Scientist: Which surface does the binder cover on this target, the ferrous iron transporter FeoA-like domain-containing protein from a Candidatus Aminicenantes bacterium? The binder is a 94-residue minibinder.

Target sequence: MVTIDLVDAPANTELEVLEINAGKTAKKRLISMGIHTGDKLIKYEGASWGPVLVKNITLNSTKIAIGRGLALRIWVGYAAKENS

Starting design: GEEEVRKREKKILKEIAKEFLELAKKKSLKDLDKLAREHVHEVFDRLDNSDNPNMMPILIMIDPLFDFMFYAIYLAKKKGNKELLAELILKKVQ

Backbone model:
Amino acid sequence: MVTIDLVDAPANTELEVLEINAGKTAKKRLISMGIHTGDKLIKYEGASWGPVLVKNITLNSTKIAIGRGLALRIWVGYAAKENS
Amino acid sequence: GEEEVRKREKKILKEIAKEFLELAKKKSLKDLDKLAREHVHEVFDRLDNSDNPNMMPILIMIDPLFDFMFYAIYLAKKKGNKELLAELILKKVQ
């Protein structure tokens, strides 16, 4: 399993939220946006700047825009792709 | 009142932006992205250690500030013009 922040995480890959590295208030904001530890996300392709766009697969959400700064505080995991 | 609270919140945002710009003076264009990431972490660590009951409005206002900072870095790098960084960010938080 590869672990990385949400900003650097690959697009179009199922990600698991492993840790929200943030204090009480920032965690509360992420929860209000529909992001919880343990949730499965998929990240949309996007620019190298601006909000990170995701879908919460676990909740079958619509598109969620997470500020790029806040996304740097979200630790995610995904399976390294091995085609053999 | 509410006007004084919002004025204080805007002052905090201006200070965060100016803090980044001061750090950026010592860095080349290629290093600005790493610097911004480090500054984001330092700001969140500082805010996370605060017991300020009005912290939620500040966090809500910081999201677009940080997004704009990364955009300003992108433009400065694209145009090869580091001075554009300060111009854009200071205008944003004025």

Colleague: It covers two helical stretches of the target, Lys24 to Arg29 and Arg68 to Arg73, the loop carrying Trp49, and an acidic edge at Asp5 and Asp8. The binder meets them with its second and third helices. All structures and binding effects here are computed predictions, not measurements.

Scientist: The first trial combines Pro57Ile, Asp67Met and Phe70Trp, all in the binder's third helix. Pro57 has no steady contact. Asp67 lies against target Gly50 and Pro51 and hydrogen-bonds to the backbone of target Arg68. Phe70 touches target Trp49, Arg68 and Leu72. What happens?

Colleague: Predicted binding is much weaker. The binder has no reliable placement, so there are no new contacts to read and no single edit to blame.

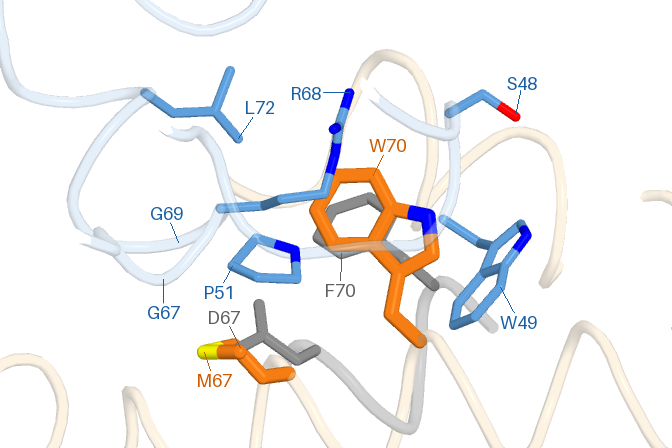
Asp67Met and Phe70Trp near target Trp49, Pro51, Arg68 and Leu72, with old side chains gray, new ones orange and target residues blue. Throughout, dashed lines are the polar contacts of just the one model drawn; the description keeps to bonds found in a majority of the models.

Scientist: What about Phe70Trp with Tyr74Glu? Binder Tyr74, a turn further along, rests on target Trp49.

Colleague: Computed binding goes down. Both new residues keep their predecessors' partners. Glutamate may cover a tryptophan ring less well than tyrosine does, but the pair doesn't isolate that.

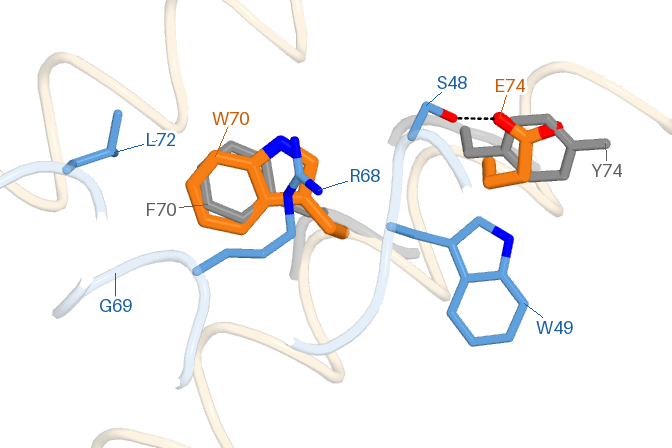
Phe70Trp and Tyr74Glu beside target Trp49, Arg68 and Leu72.

Scientist: And Asp67Met with Lys77Gln? Binder Asp67 holds that backbone hydrogen bond, while Lys77 has no steady partner.

Colleague: The pair is predicted to diminish binding sharply. Met67 still touches target Gly50 and Pro51 but loses the hydrogen bond. Binder Asp48 also loses its salt bridge to target Arg73, and binder Arg37 comes close to the like-charged target Arg68. In this setting the whole interface seems to shift unfavorably.

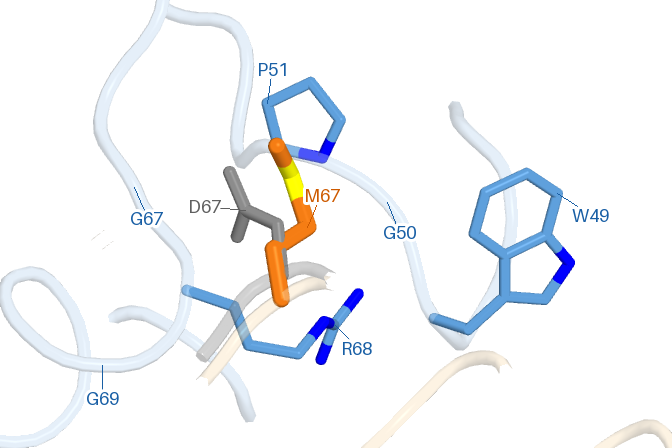
Asp67Met beside target Gly50, Pro51 and Arg68.

Scientist: Suppose Asp67Met and Phe70Trp go in alone, replacing two binder residues that touch target Arg68.

Colleague: That variant is predicted to bind far more weakly, and its position on the target is uncertain. So the first trial's loss doesn't require Pro57Ile. The starting sequence remains the working design.

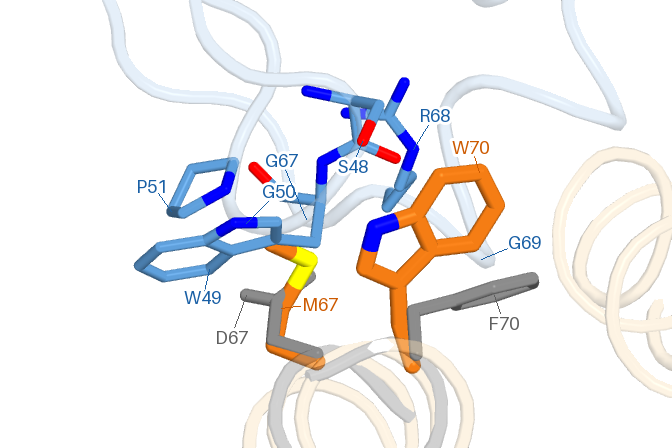
Asp67Met and Phe70Trp near target Trp49, Pro51 and Arg68, with the variant laid onto the earlier design's pose.

Scientist: Next is Pro64Glu with Phe70Trp. Binder Pro64 sits in the third helix without a steady target contact, and Phe70 spans target Trp49, Arg68 and Leu72.

Colleague: Predicted binding is stronger, and this becomes the working design. Trp70 keeps those partners, and Glu64 has no steady one. Binder Asp51 gains a salt bridge to target Lys24, and binder Leu59 reaches target Arg29 and Leu70, although binder Asp63 gives up its bridge to Arg29. Removing a proline may let the helix settle differently, and tryptophan offers a broader ring, but the credit is shared.

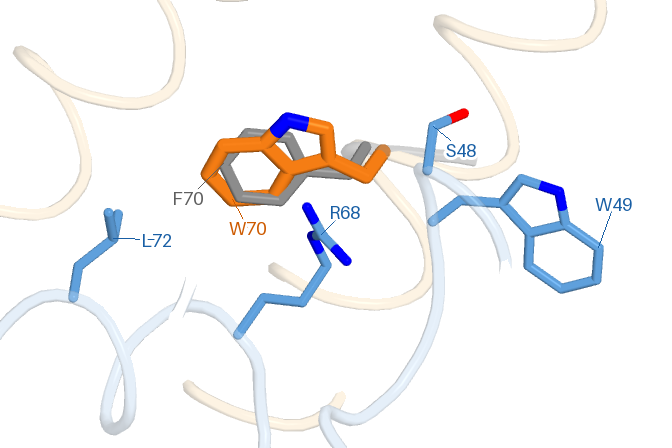
Phe70Trp among target Trp49, Arg68 and Leu72.

Scientist: From there, how do Ile60Glu and Asp67Asn fare? Binder Ile60 leans on target Arg29. Asp67 now touches target Gly67 as well as its earlier partners.

Colleague: They are predicted to destabilize the complex. Glu60 makes a salt bridge with target Arg29, and Asn67 keeps the backbone hydrogen bond but leaves both target glycines. Binder His41 also loses a backbone hydrogen bond to target Arg73. The new charge pair apparently doesn't make up for a looser fit.

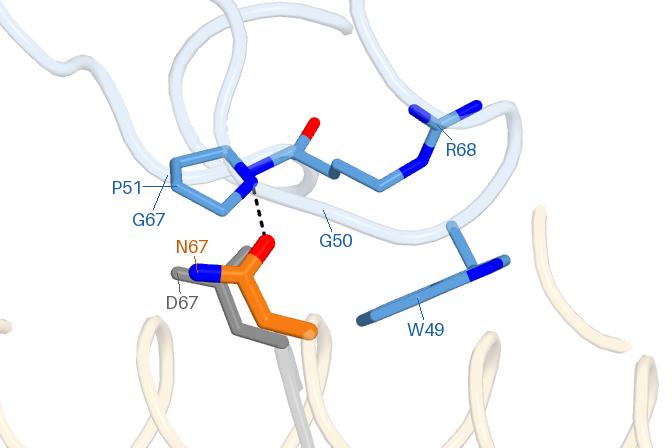
Asp67Asn near target Gly50, Pro51, Gly67 and Arg68.

Scientist: What of Met56Ala with Ile60Phe? Binder Met56 stretches across target Thr25, Lys28 and Arg29, with Ile60 beside it on Arg29.

Colleague: Computed binding goes down. Phe60 still meets target Arg29, but Ala56 only grazes Thr25, and binder Met55 and Leu59 lose contacts too. Alanine is probably too short to cover the nonpolar stems of the target's lysine and arginine.

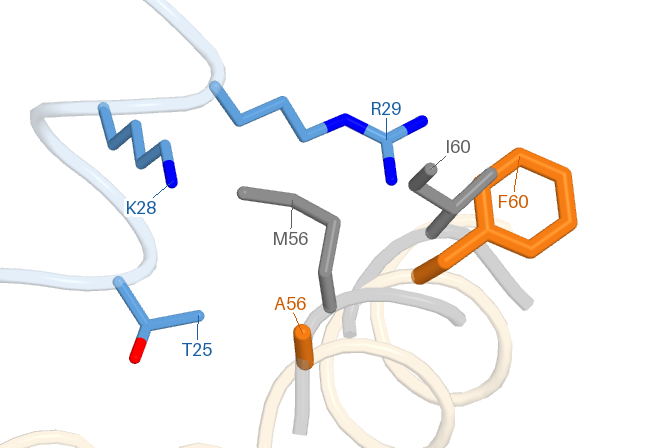
Met56Ala and Ile60Phe facing target Thr25, Lys28 and Arg29.

Scientist: Now take Asp63Trp, Trp70Met and Tyr71Met. In the working design, binder Asp63 nestles against target Gly67 and Leu70 and hydrogen-bonds to the backbone of target Gly69 and Leu70. Binder Trp70 and Tyr71 both touch target Trp49.

Colleague: Predicted binding is far weaker, with no dependable docking arrangement. Aspartate suits the exposed backbone amides at the start of a helix, and tryptophan can't accept those bonds. That could explain the loss, but so could removing the aromatic rings.

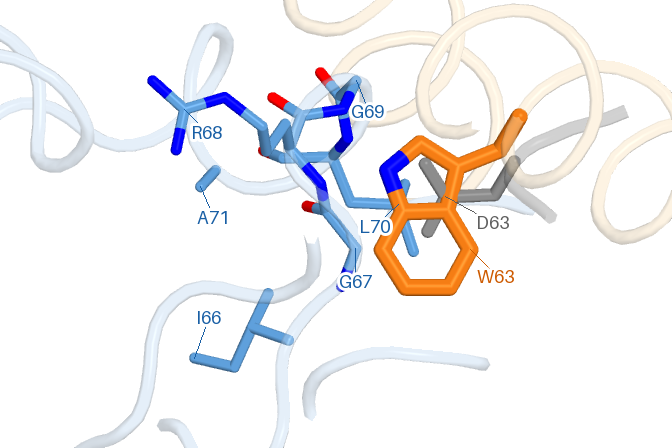
Asp63Trp near target Gly67, Gly69 and Leu70, with the variant laid onto the earlier design's pose.

Scientist: And Met56Gln with Leu59Ile? Binder Met56 covers target Thr25, Lys28 and Arg29, while Leu59 touches target Thr25, Ala26, Arg29 and Leu70.

Colleague: This design is predicted to bind more weakly. Gln56 keeps only target Thr25, and Ile59 only Thr25 and Ala26. Glutamine is more polar and isoleucine branches nearer the backbone, so the patch seems to need both nonpolar character and reach.

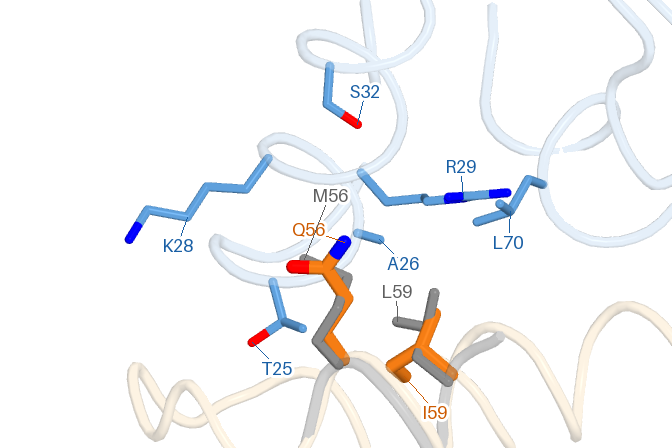
Met56Gln and Leu59Ile facing target Thr25, Ala26, Lys28, Arg29 and Leu70.

Scientist: What do His41Met and Tyr74Leu do? His41, in the binder's second helix, touches target Leu72 and hydrogen-bonds to target Arg73. Binder Tyr74 lies on target Trp49.

Colleague: They are predicted to diminish binding greatly. Met41 keeps a backbone hydrogen bond with target Arg73 but loses the side-chain bond and the contact with Leu72. Binder Val40, Phe44 and Met55 shed contacts as well. Leu74 still touches target Trp49. Histidine's polar ring may help seat the second helix, though the lost tyrosine could matter too.

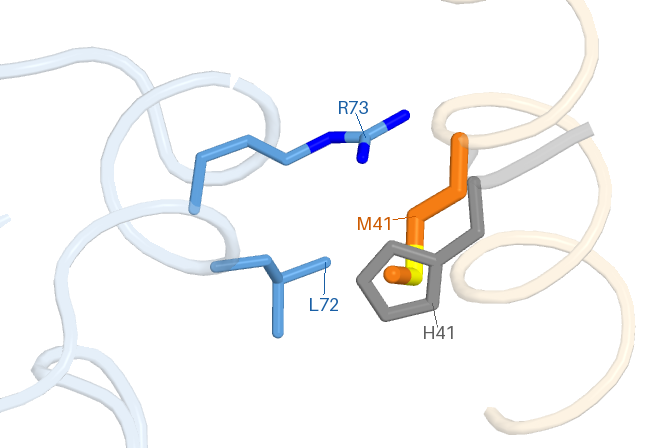
His41Met beside target Leu72 and Arg73.

Scientist: Then Phe44Asp with Asp67Ser? Binder Phe44 covers target Gly69, Leu70 and Arg73, and binder Asp67 sits between the Trp49 loop and Arg68 of the target.

Colleague: Computed binding drops steeply, and the binder's placement becomes unreliable. Swapping a central ring for a charge against glycine and leucine is likely to be costly, but the serine's part is unknown.

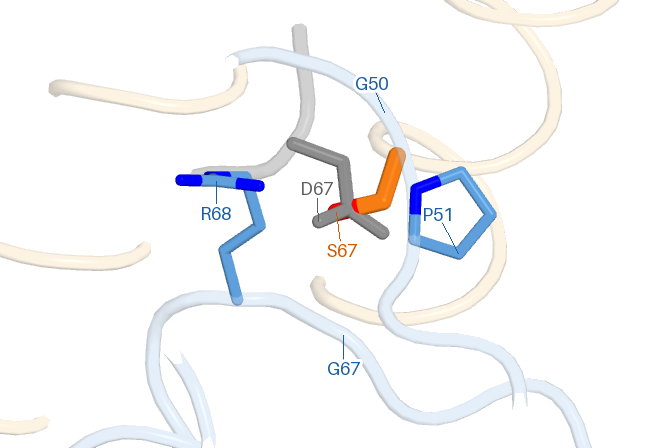
Asp67Ser near target Gly50, Pro51, Gly67 and Arg68.

Scientist: How about Asp67Lys, in that same niche, with Tyr71Trp, where the binder's tyrosine touches target Trp49?

Colleague: The pair is predicted to destabilize the complex severely. Trp71 stays on target Trp49, but Lys67 merely brushes it and abandons the aspartate's partners. A positive charge may be unwelcome so near target Arg68.

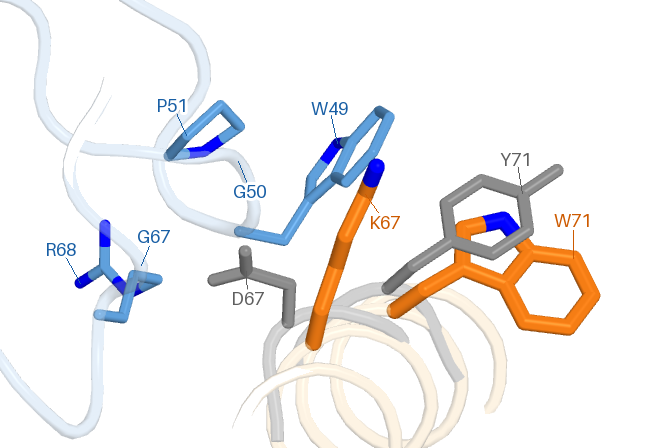
Asp67Lys and Tyr71Trp near target Trp49, Pro51 and Arg68.

Scientist: Consider Arg37Lys, Asp67Phe and Trp70Phe. Binder Arg37, in the second helix, forms salt bridges with target Asp5 and Asp8 and touches Leu72. Binder Asp67 and Trp70 both meet target Arg68.

Colleague: Predicted binding is much weaker. Lys37 loses target Asp5. Phe67 lies along target Trp49, Gly50 and Pro51, away from Gly67 and Arg68, while Phe70 keeps the tryptophan's partners. A rigid ring may fit poorly at binder position 67, and lysine spans acids less readily than arginine, but the effects can't be separated.

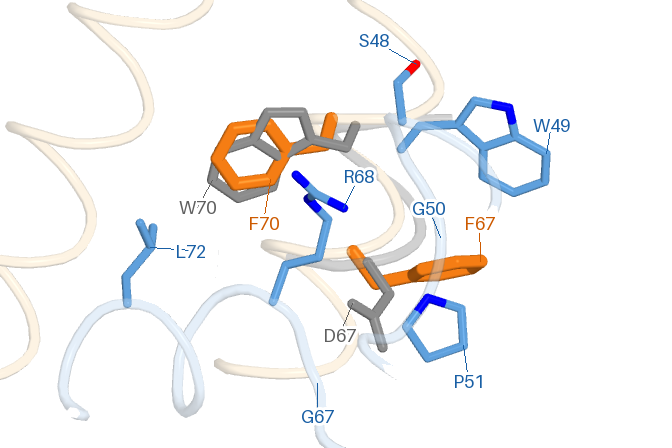
Asp67Phe and Trp70Phe near target Trp49, Pro51, Arg68 and Leu72.

Scientist: What about Asp51Tyr with Asp63Asn? Asp51, in a binder loop, pairs with target Lys24, and binder Asp63 bonds to the backbone of target Gly69 and Leu70.

Colleague: Computed binding goes down. Tyr51 trades the salt bridge for contact with target Lys24 and Lys28. Asn63 keeps the bond to target Leu70 but not to Gly69, which fits the idea that a carboxylate caps this helix better than a neutral amide. Either edit could contribute.

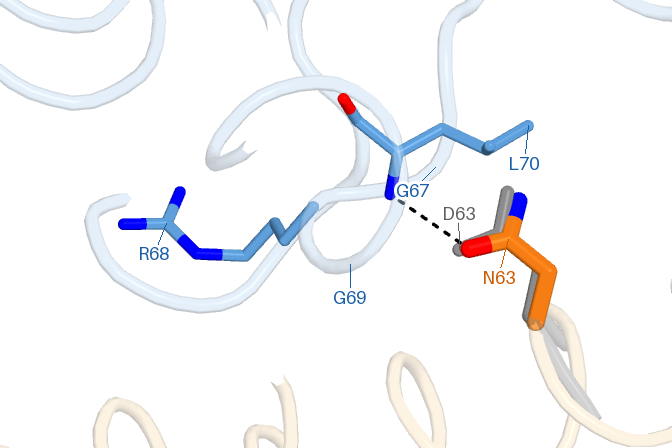
Asp63Asn beside target Gly67, Gly69 and Leu70.

Scientist: And Leu23Lys, Leu47Glu and Lys77Gln? They sit in the binder's first, second and third helices, and none of the old residues steadily touches the target.

Colleague: Together they are predicted to boost binding, and they join the working design. The new residues make no steady contacts either, and binder Asp51 loses its bridge to target Lys24. The contacts don't explain this gain.

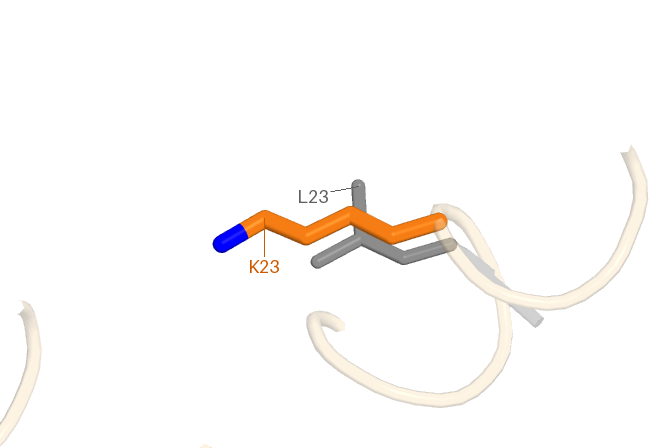
Leu23Lys, with no target residue close enough to be drawn.

Scientist: What happens with Ala36Leu and Asp67Met? Ala36, in the binder's second helix, has no steady target contact. Asp67 touches target Gly50 and Pro51 and bonds to the Arg68 backbone.

Colleague: The variant is predicted to bind more tightly and becomes the working design. Leu36 has no steady partner. Met67 gives up the hydrogen bond but lies against target Gly50, Pro51, Gly67 and Arg68. Binder Asp63 and Trp70 both gain contact with target Gly69, while binder Leu59 loses some reach. Methionine accompanies large predicted losses in the starting sequence, so its fit probably depends on the surrounding edits, perhaps including Leu36.

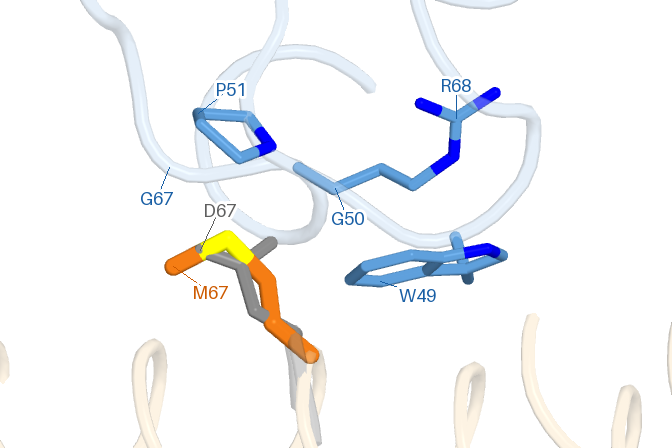
Asp67Met beside target Gly50, Pro51, Gly67 and Arg68.

Scientist: And Arg37Tyr with Tyr71Glu? Binder Arg37 now pairs with target Asp8 and touches Leu72, and binder Tyr71 rests on target Trp49.

Colleague: Predicted binding is weaker. Tyr37 keeps both partners but has a hydrogen bond in place of the salt bridge, and Glu71 still touches target Trp49. Losing the charge pair, the aromatic cover or both could account for it.

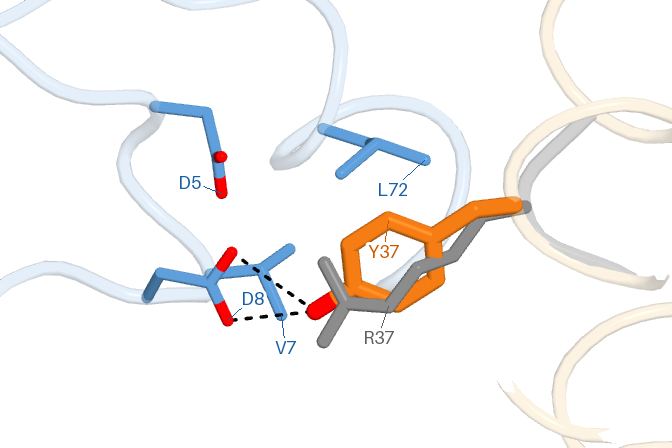
Arg37Tyr near target Asp5, Asp8 and Leu72.

Scientist: Which design comes out best overall?

Colleague: The one carrying Leu23Lys, Ala36Leu, Leu47Glu, Pro64Glu, Asp67Met, Phe70Trp and Lys77Gln. Its predicted binding is far stronger than the starting design's, and its modelled interface is confident.

Final design: GEEEVRKREKKILKEIAKEFLEKAKKKSLKDLDKLLREHVHEVFDREDNSDNPNMMPILIMIDELFMFMWYAIYLAQKKGNKELLAELILKKVQ

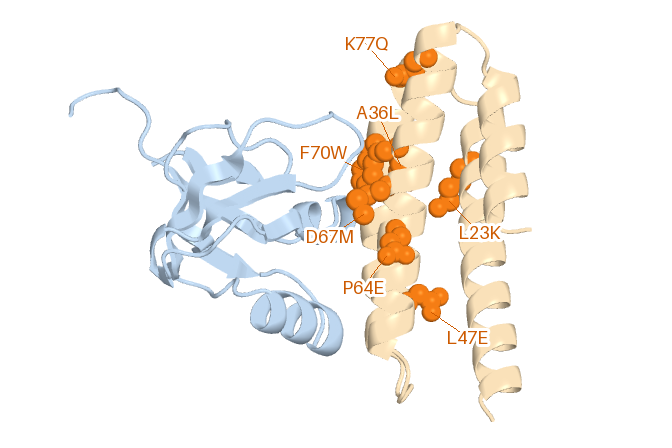
The whole final complex, with the target pale blue, the binder pale orange and side chains that differ from the start as orange spheres.

Scientist: So what does this target want from a binder?

Colleague: The predictions favor a nonpolar center, with binder Val40, Phe44 and Trp70 around target Gly69, Leu70 and Leu72. They favor aromatic rings at binder positions 70, 71 and 74 against target Trp49, and long nonpolar side chains like Met56 and Leu59, with Ile60 alongside, over target Thr25 to Arg29.

Polar anchors complete the modelled interface. Binder Arg37 pairs with target Asp8, and binder His41 and Asp45 hold target Arg73. Binder Asp48 bonds to the target backbone around Thr25, and binder Asp63 does so at Gly69 and Leu70.

Binder position 67 takes aspartate or, in the right surroundings, methionine. Variants with lysine, phenylalanine, serine or asparagine there are predicted to bind more weakly. So are those that shorten the nonpolar contacts, replace interface rings with acids or remove the charge at binder position 63. Every trial combines edits, so these preferences are inferences, best rechecked whenever the rest of the binder changes.